Student: The target is an anti-sigma factor antagonist from Bacteria candidate phyla, and the chain shown may be one domain of it.
Target sequence: MSTQLSIAFGESPDPAVKVVTLTGEMDEISLETLKNQMDPVLNDSAIKAVIFDLQNLSFINSKGIGYLVAVHTHLAKDHRKLLLARAQEAVMDVISLVGLTSIIPHFESPEKAFQGAL
Starting minibinder, 63 residues and the first parent: SRAEQEAVIAEYQKVYREKAAGYQAQGDLARSQLLRDFAADAPEDYKDVSLEDLQKILNYLLN

Predicted complex (target, then binder):
Amino acid sequence: MSTQLSIAFGESPDPAVKVVTLTGEMDEISLETLKNQMDPVLNDSAIKAVIFDLQNLSFINSKGIGYLVAVHTHLAKDHRKLLLARAQEAVMDVISLVGLTSIIPHFESPEKAFQGAL
Amino acid sequence: SRAEQEAVIAEYQKVYREKAAGYQAQGDLARSQLLRDFAADAPEDYKDVSLEDLQKILNYLLN
């Protein structure tokens, strides 16, 4: 199995808030691994918010954008939140270009995103 | 309703494609292609997005 995306679960001061660090590239090739690792998180009703820490994400395309929408939509059905943190300029440009910043909040740090999750 | 969501999604495809044409005319082929790809994916990607969120995105894109 080939992937250019690494996923790490970070520390969080609240077990109901899951911090997920994405490293690499987010496209149709790498998304299968991400979806598999995120499914238990998204289906765990004890998790009320997910923060994607994007500081190490170097690339995202339309398929990656679609996954962000899917995660947001899934969580929103149960009034749970997806939040983003520390997107690099190139990735932030893409997210802003398609308009996702209007529905998925972005923060300059995981700590500020954590405050937005409360 | 389903019909309202489908109408808004169709408007999204139009807006994305118009913006893509603008970037293509400016020589920004990367942004143009991204918007065309996302326009093609939008019916599937947005099918479950609430009408409220669809309106927020549309307002953002038009301003």
The structures here are computed models, and whether a swap helps, harms or leaves binding alone was also judged by computation, not by measurement. Trial 1 is D41Q. What does D41 do before the swap?

Tutor: D41 sits on the binder's helix 2, where it hydrogen-bonds to the target's S62 and forms a salt bridge with the target's K63. With Q41, predicted binding is unchanged, so the parent stays as it was. Q41 hydrogen-bonds to both the side chain and the backbone of S62 and packs against that residue. Glutamine has no charge to pair with K63, but the extra contact with S62 probably makes up for it.

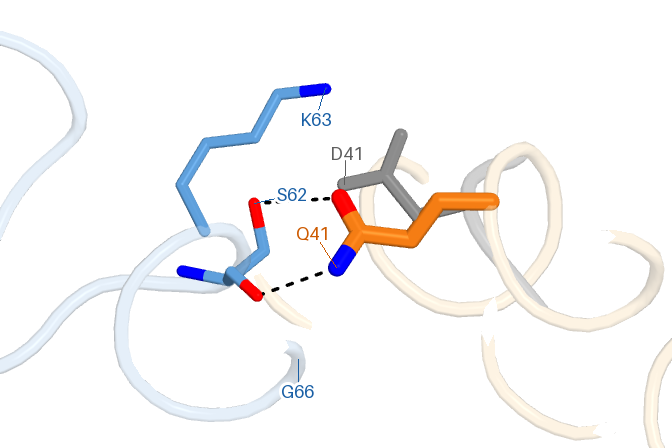
D41Q close-up, with the old side chain in gray, the new one in orange and the target's S62, K63 and G66 in blue. These views use one predicted model apiece and draw its polar contacts as dashes; only those that persist from model to model count as bonds in the text.

Student: Trial 2 joins three swaps, Y16W + F38M + V49H. Which of those positions matter in the parent?

Tutor: Two have firm contacts. Y16, on helix 1, packs on the target's V98 and hydrogen-bonds to its backbone. F38, on helix 2, packs on S62, I65 and V98. V49, in a loop, only grazes V69 and T73. The triple ranks worse, and the parent is kept. M38 covers the same three residues as F38, and H49 even gains contacts with V69, H72 and T73. W16 still packs on V98 but loses the hydrogen bond, which may be the cost, though the trial can't separate the three swaps.

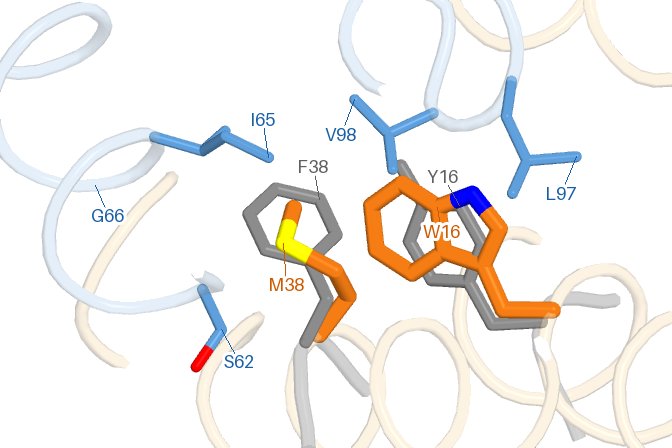
Y16W and F38M close-up, with the target's S62, I65, G66, L97 and V98.

Student: Trial 3 is a single swap, K56H. Lysine is charged, so what is it doing at the interface?

Tutor: K56 is on helix 3, and its long side chain lies against the target's I103, a greasy residue. Computed binding goes down with histidine, so K56 stays in the parent. H56 makes only slight contact with S102 and I103, while L61 nearby picks up packing on V98. The likely reason is reach: histidine is shorter than lysine and covers less of I103.

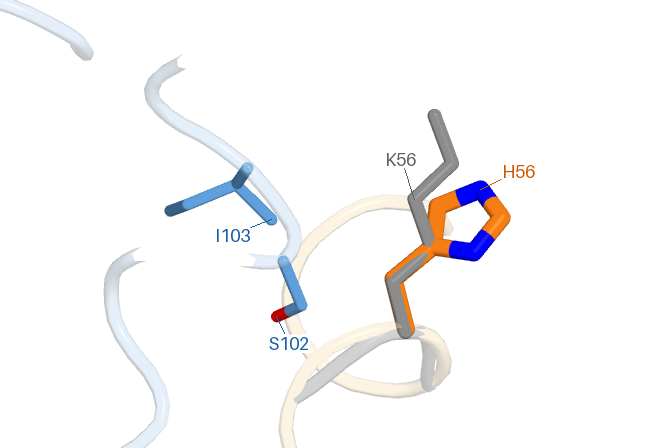
K56H close-up, with the target's S102 and I103.

Student: Trial 4 changes helix 2 in three places, R31E + L34H + D41Y. What is at stake?

Tutor: Quite a lot. R31 forms a salt bridge with the target's D93 and packs on L97. L34 packs on N61, S62 and V94, and D41 holds S62 and K63 as before. The triple comes out far behind in the prediction, and the parent doesn't change. E31 and H34 keep only faint contacts, and Y41 packs on K63 without the hydrogen bond or salt bridge. One plausible factor is charge, since E31 puts a negative group near the negative D93, but the blame can't be divided among the three.

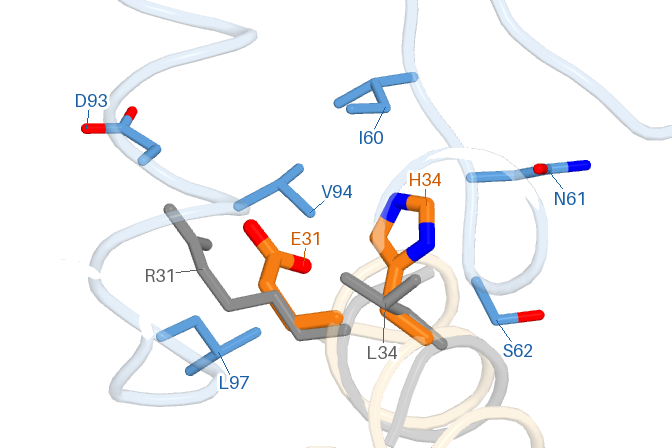
R31E and L34H close-up, with the target's I60, N61, S62, D93, V94 and L97.

Student: Trial 5 is Y23I. Both residues can pack, so does the ring matter?

Tutor: Y23 is on helix 1 and packs on the target's L97. The isoleucine version is predicted to weaken binding severely, so the parent keeps Y23. The model doesn't place this variant reliably against the target, so there are no new contacts to read. Because this is a lone swap, the loss belongs to position 23. Isoleucine is smaller and has no aromatic ring, which probably leaves L97 poorly covered.

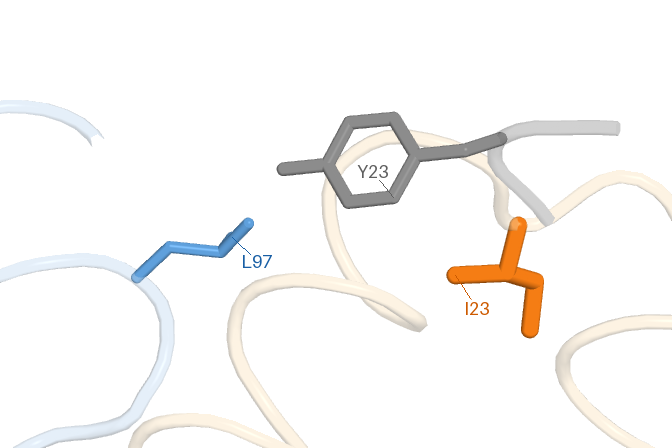
Y23I close-up, with the variant laid onto the earlier design's pose beside the target's L97.

Student: Trial 6 is G22E + D45N + Y46F. Do all three residues touch the target?

Tutor: Only two do. G22, on helix 1, has no lasting contact. On helix 2, D45 packs on the target's G66 and Y46 packs on V69. The triple ranks level with the parent, which is retained. N45 keeps G66 and adds a hydrogen bond to the backbone of S62, F46 still packs on V69, and E22 touches nothing steadily. Y46 was using its ring rather than its hydroxyl on V69, so phenylalanine is a close substitute.

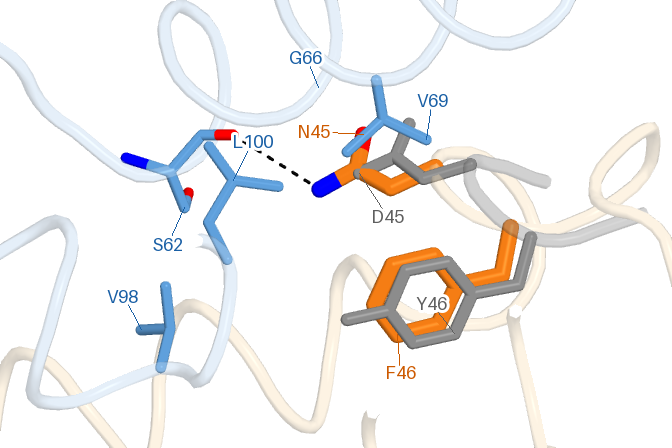
D45N and Y46F close-up, with the target's S62, G66, V69, V98 and L100.

Student: Trial 7 returns to position 23 with Y23F, joined by I57M + L61N on helix 3. What do those two hold?

Tutor: I57 packs on the target's G99 and I103, while L61 only brushes L97, V98 and G99. Y23 packs on L97, as before. This time there is no real difference in predicted binding, and the parent stands. F23 still packs on L97, M57 keeps I103 but not G99, and N61 hydrogen-bonds to the backbone of V98. Set beside Y23I, this suggests that the aromatic ring is what counts at position 23, and that the hydroxyl can go.

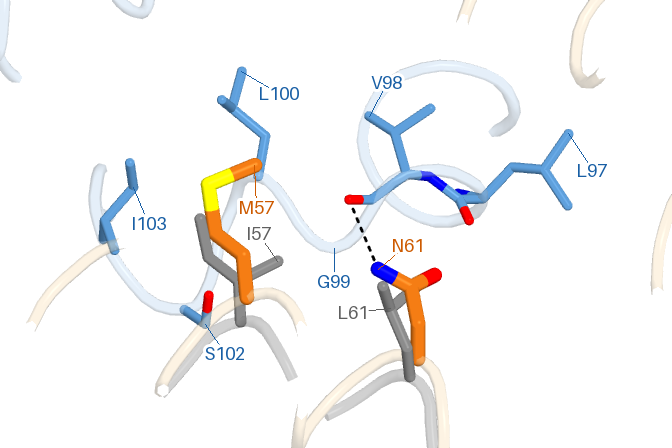
I57M and L61N close-up, with the target's L97, V98, G99, L100, S102 and I103.

Student: Trial 8 goes the other way and adds a hydroxyl, with F38Y. Could that upset the packing?

Tutor: It could, because F38 packs on the target's S62, I65 and V98, which is a largely greasy patch. Yet Y38 ranks about even with F38, and the parent isn't replaced. Tyrosine packs on the same three residues. The ring seems to do the work, and the added hydroxyl brings no new contact.

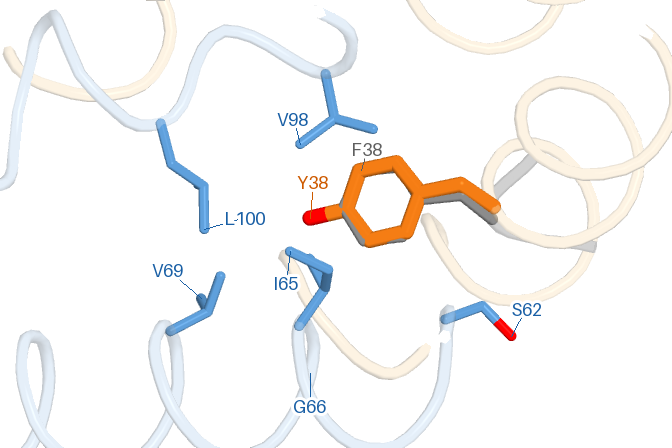
F38Y close-up, with the target's S62, I65, G66, V69, V98 and L100.

Student: Trial 9 is L34I + L35R + V49Y. Position 34 stays greasy, but 35 gains a charge. What did L35 touch?

Tutor: L35, on helix 2, packs on the target's L97. L34 packs on N61, S62 and V94, and V49 barely meets V69 and T73. Together the swaps are predicted to weaken binding by a wide margin, so the parent carries on. No reliable pose comes out of the model, so the new contacts are unknown. Placing a charged arginine where a leucine met L97 is a likely problem, but the other two swaps may share in it.

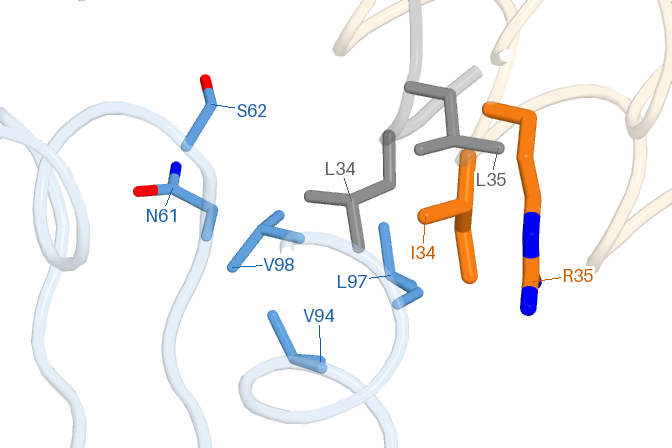
L34I and L35R close-up, with the target's N61, S62, V94, L97 and V98.

Student: Trial 10 is D37N + D48Y + D53N, which removes three negative charges. Were any of them in use?

Tutor: D53, on helix 3, was. It hydrogen-bonds to the target's H72 and packs on I103. D37, on helix 2, and D48, in a loop, only skim S62 and T73. Predicted binding is reduced, and the parent remains. N53 keeps both of D53's contacts, and the other two positions still do little, so the contacts don't explain the drop.

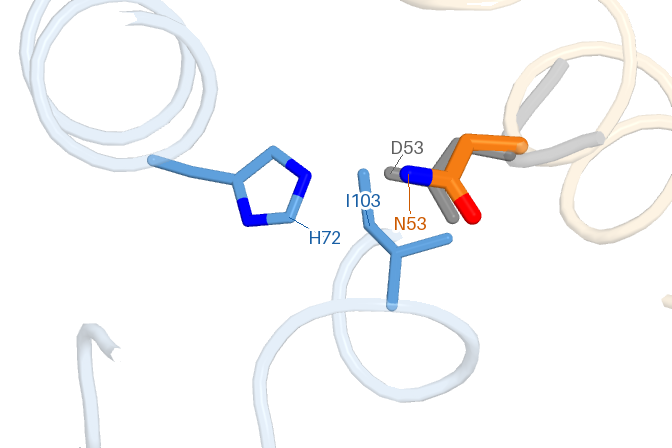
D53N close-up, with the target's H72 and I103.

Student: Trial 11 is R31Y. Does losing the positive charge break the link to D93?

Tutor: The charge pairing goes, since R31 formed a salt bridge with the target's D93 while packing on L97. Even so, the prediction finds the two designs about equal, and R31 stays in the parent. Y31 hydrogen-bonds to D93 and still packs on L97. Tyrosine can supply both polar and greasy contact, which probably balances the lost charge.

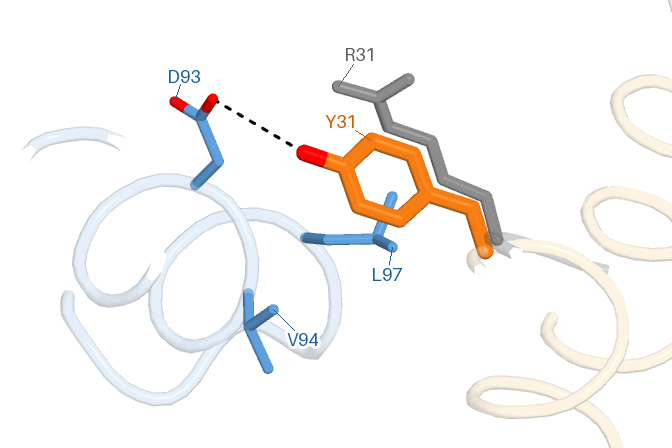
R31Y close-up, with the target's D93, V94 and L97.

Student: Trial 12 is Q24E + R31M + D45N. Methionine can't reach D93 with a charge or a hydrogen bond like tyrosine's, so what happens?

Tutor: Before the swaps, R31 has its salt bridge to D93 and its packing on L97, D45 packs on G66, and Q24, on helix 1, has no steady contact. The triple ranks better and becomes the new parent. M31 packs on both V94 and L97, and N45 keeps G66 while hydrogen-bonding to the backbone of S62. More greasy contact at position 31 may help, but none of the three swaps can be credited alone.

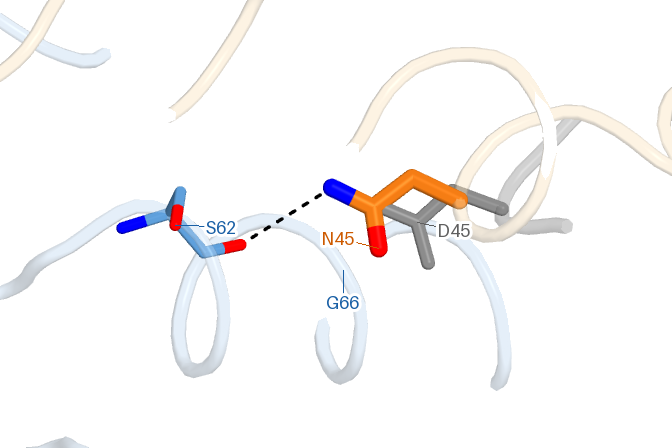
D45N close-up, with the target's S62 and G66.

Student: Trial 13 tests that position directly with M31A. Does the new parent need the methionine?

Tutor: M31 packs on the target's V94 and L97. The alanine version ranks worse, so M31 is kept. A31 just grazes L97. Elsewhere L34 loses N61 and Y60 loses S96, while N45 gains a hydrogen bond to S62. Alanine's small side chain probably leaves V94 and L97 less covered.

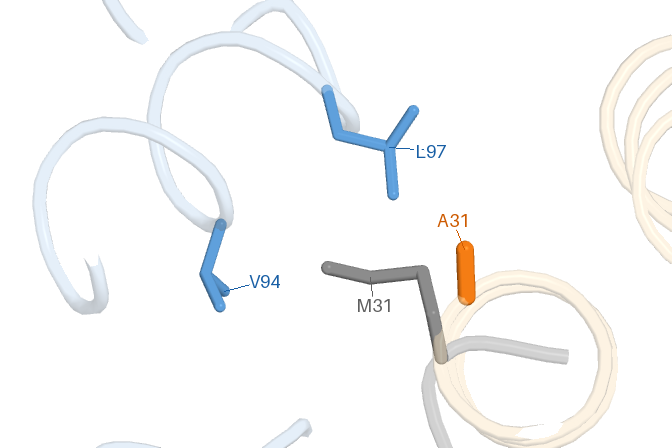
M31A close-up, with the target's V94 and L97.

Student: Trial 14 moves to helix 1 with Y12L. What does Y12 contact?

Tutor: Nothing steady on the target. Still, Y12L comes out ahead in the prediction and becomes the parent. L12 doesn't touch the target either. L61 gains packing on G99, but L34 loses N61, D41 loses its packing on K63, and N45 loses its hydrogen bond to the backbone of S62. The contacts give no clear reason for the gain.

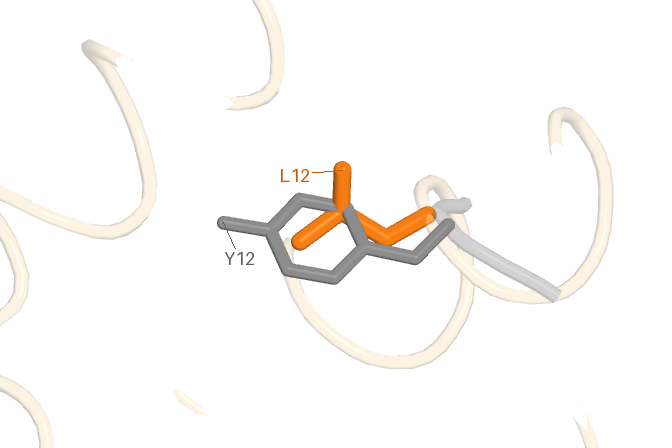
Y12L close-up, with no target residue near enough to be drawn.

Student: Trial 15 is Q55K on helix 3. Is this another position away from the target?

Tutor: Yes, Q55 has no steady contact with it. Here computed binding holds level, and the parent keeps Q55. K55 makes no lasting contact either, which fits the flat result.

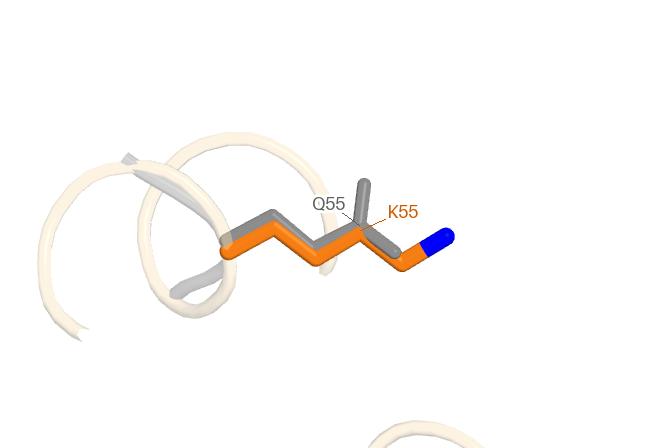
Q55K close-up, with no target residue near enough to be drawn.

Student: Trial 16 is M31A again, now with L12 in the parent. Should I expect the earlier answer?

Tutor: The contacts at stake are the same, M31 on V94 and L97. This time, though, alanine is predicted to strengthen binding, and the A31 design becomes the parent. A31 again barely meets L97. L34 now packs on I65, while D41 loses its hydrogen bond to S62 and N45 its packing on G66. The background differs only by L12, so the effect of alanine seems to depend on it, but the contacts don't show how.

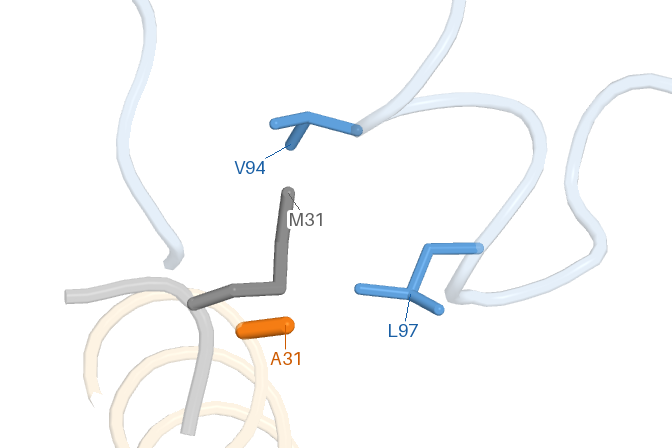
M31A close-up in the L12 background, with the target's V94 and L97.

Student: Which design is the overall best, then?

Tutor: The one from trial 16, predicted to be far better than the start. It carries Y12L, Q24E, R31A and D45N.
Final sequence: SRAEQEAVIAELQKVYREKAAGYEAQGDLAASQLLRDFAADAPENYKDVSLEDLQKILNYLLN

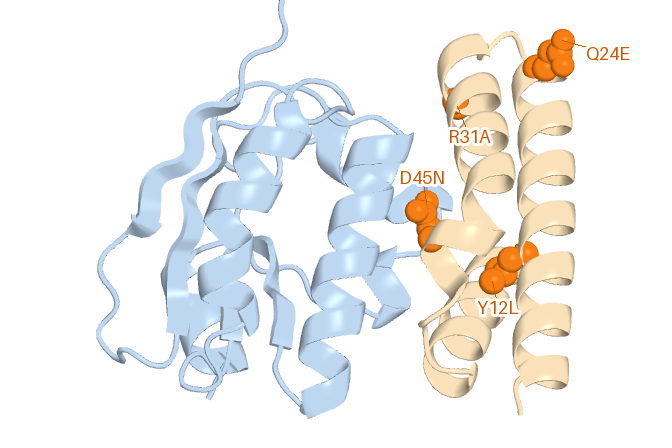
The whole final complex, with the target in pale blue, the binder in pale orange and the side chains that differ from the start as orange spheres.

Student: What does this target want from a binder?

Tutor: The predictions favor a greasy, partly aromatic face against the target's I65, V94, L97, V98 and I103, with polar contacts around it. Position 23 wants an aromatic ring on L97: phenylalanine passes in company, and isoleucine fails alone. Position 38 also suits a ring, tyrosine or phenylalanine. Leucines at 34 and 35 look worth keeping, though they were only changed in groups. Position 56 favors lysine's long chain over histidine on I103.

Among the polar positions, 41 accepts aspartate or glutamine near S62 and K63. Y16 and D53 hold hydrogen bonds to V98 and H72 in the final model, but their swaps were tested only in groups. Position 31 is adaptable, and its best residue depends on the rest of the design. Avoid trading the ring at 23 for a smaller greasy chain, and be wary of a negative charge near D93 or a charge facing L97, as both appeared in groups that did far worse. Finally, Y12L shows that a residue with no target contact can still shift the prediction.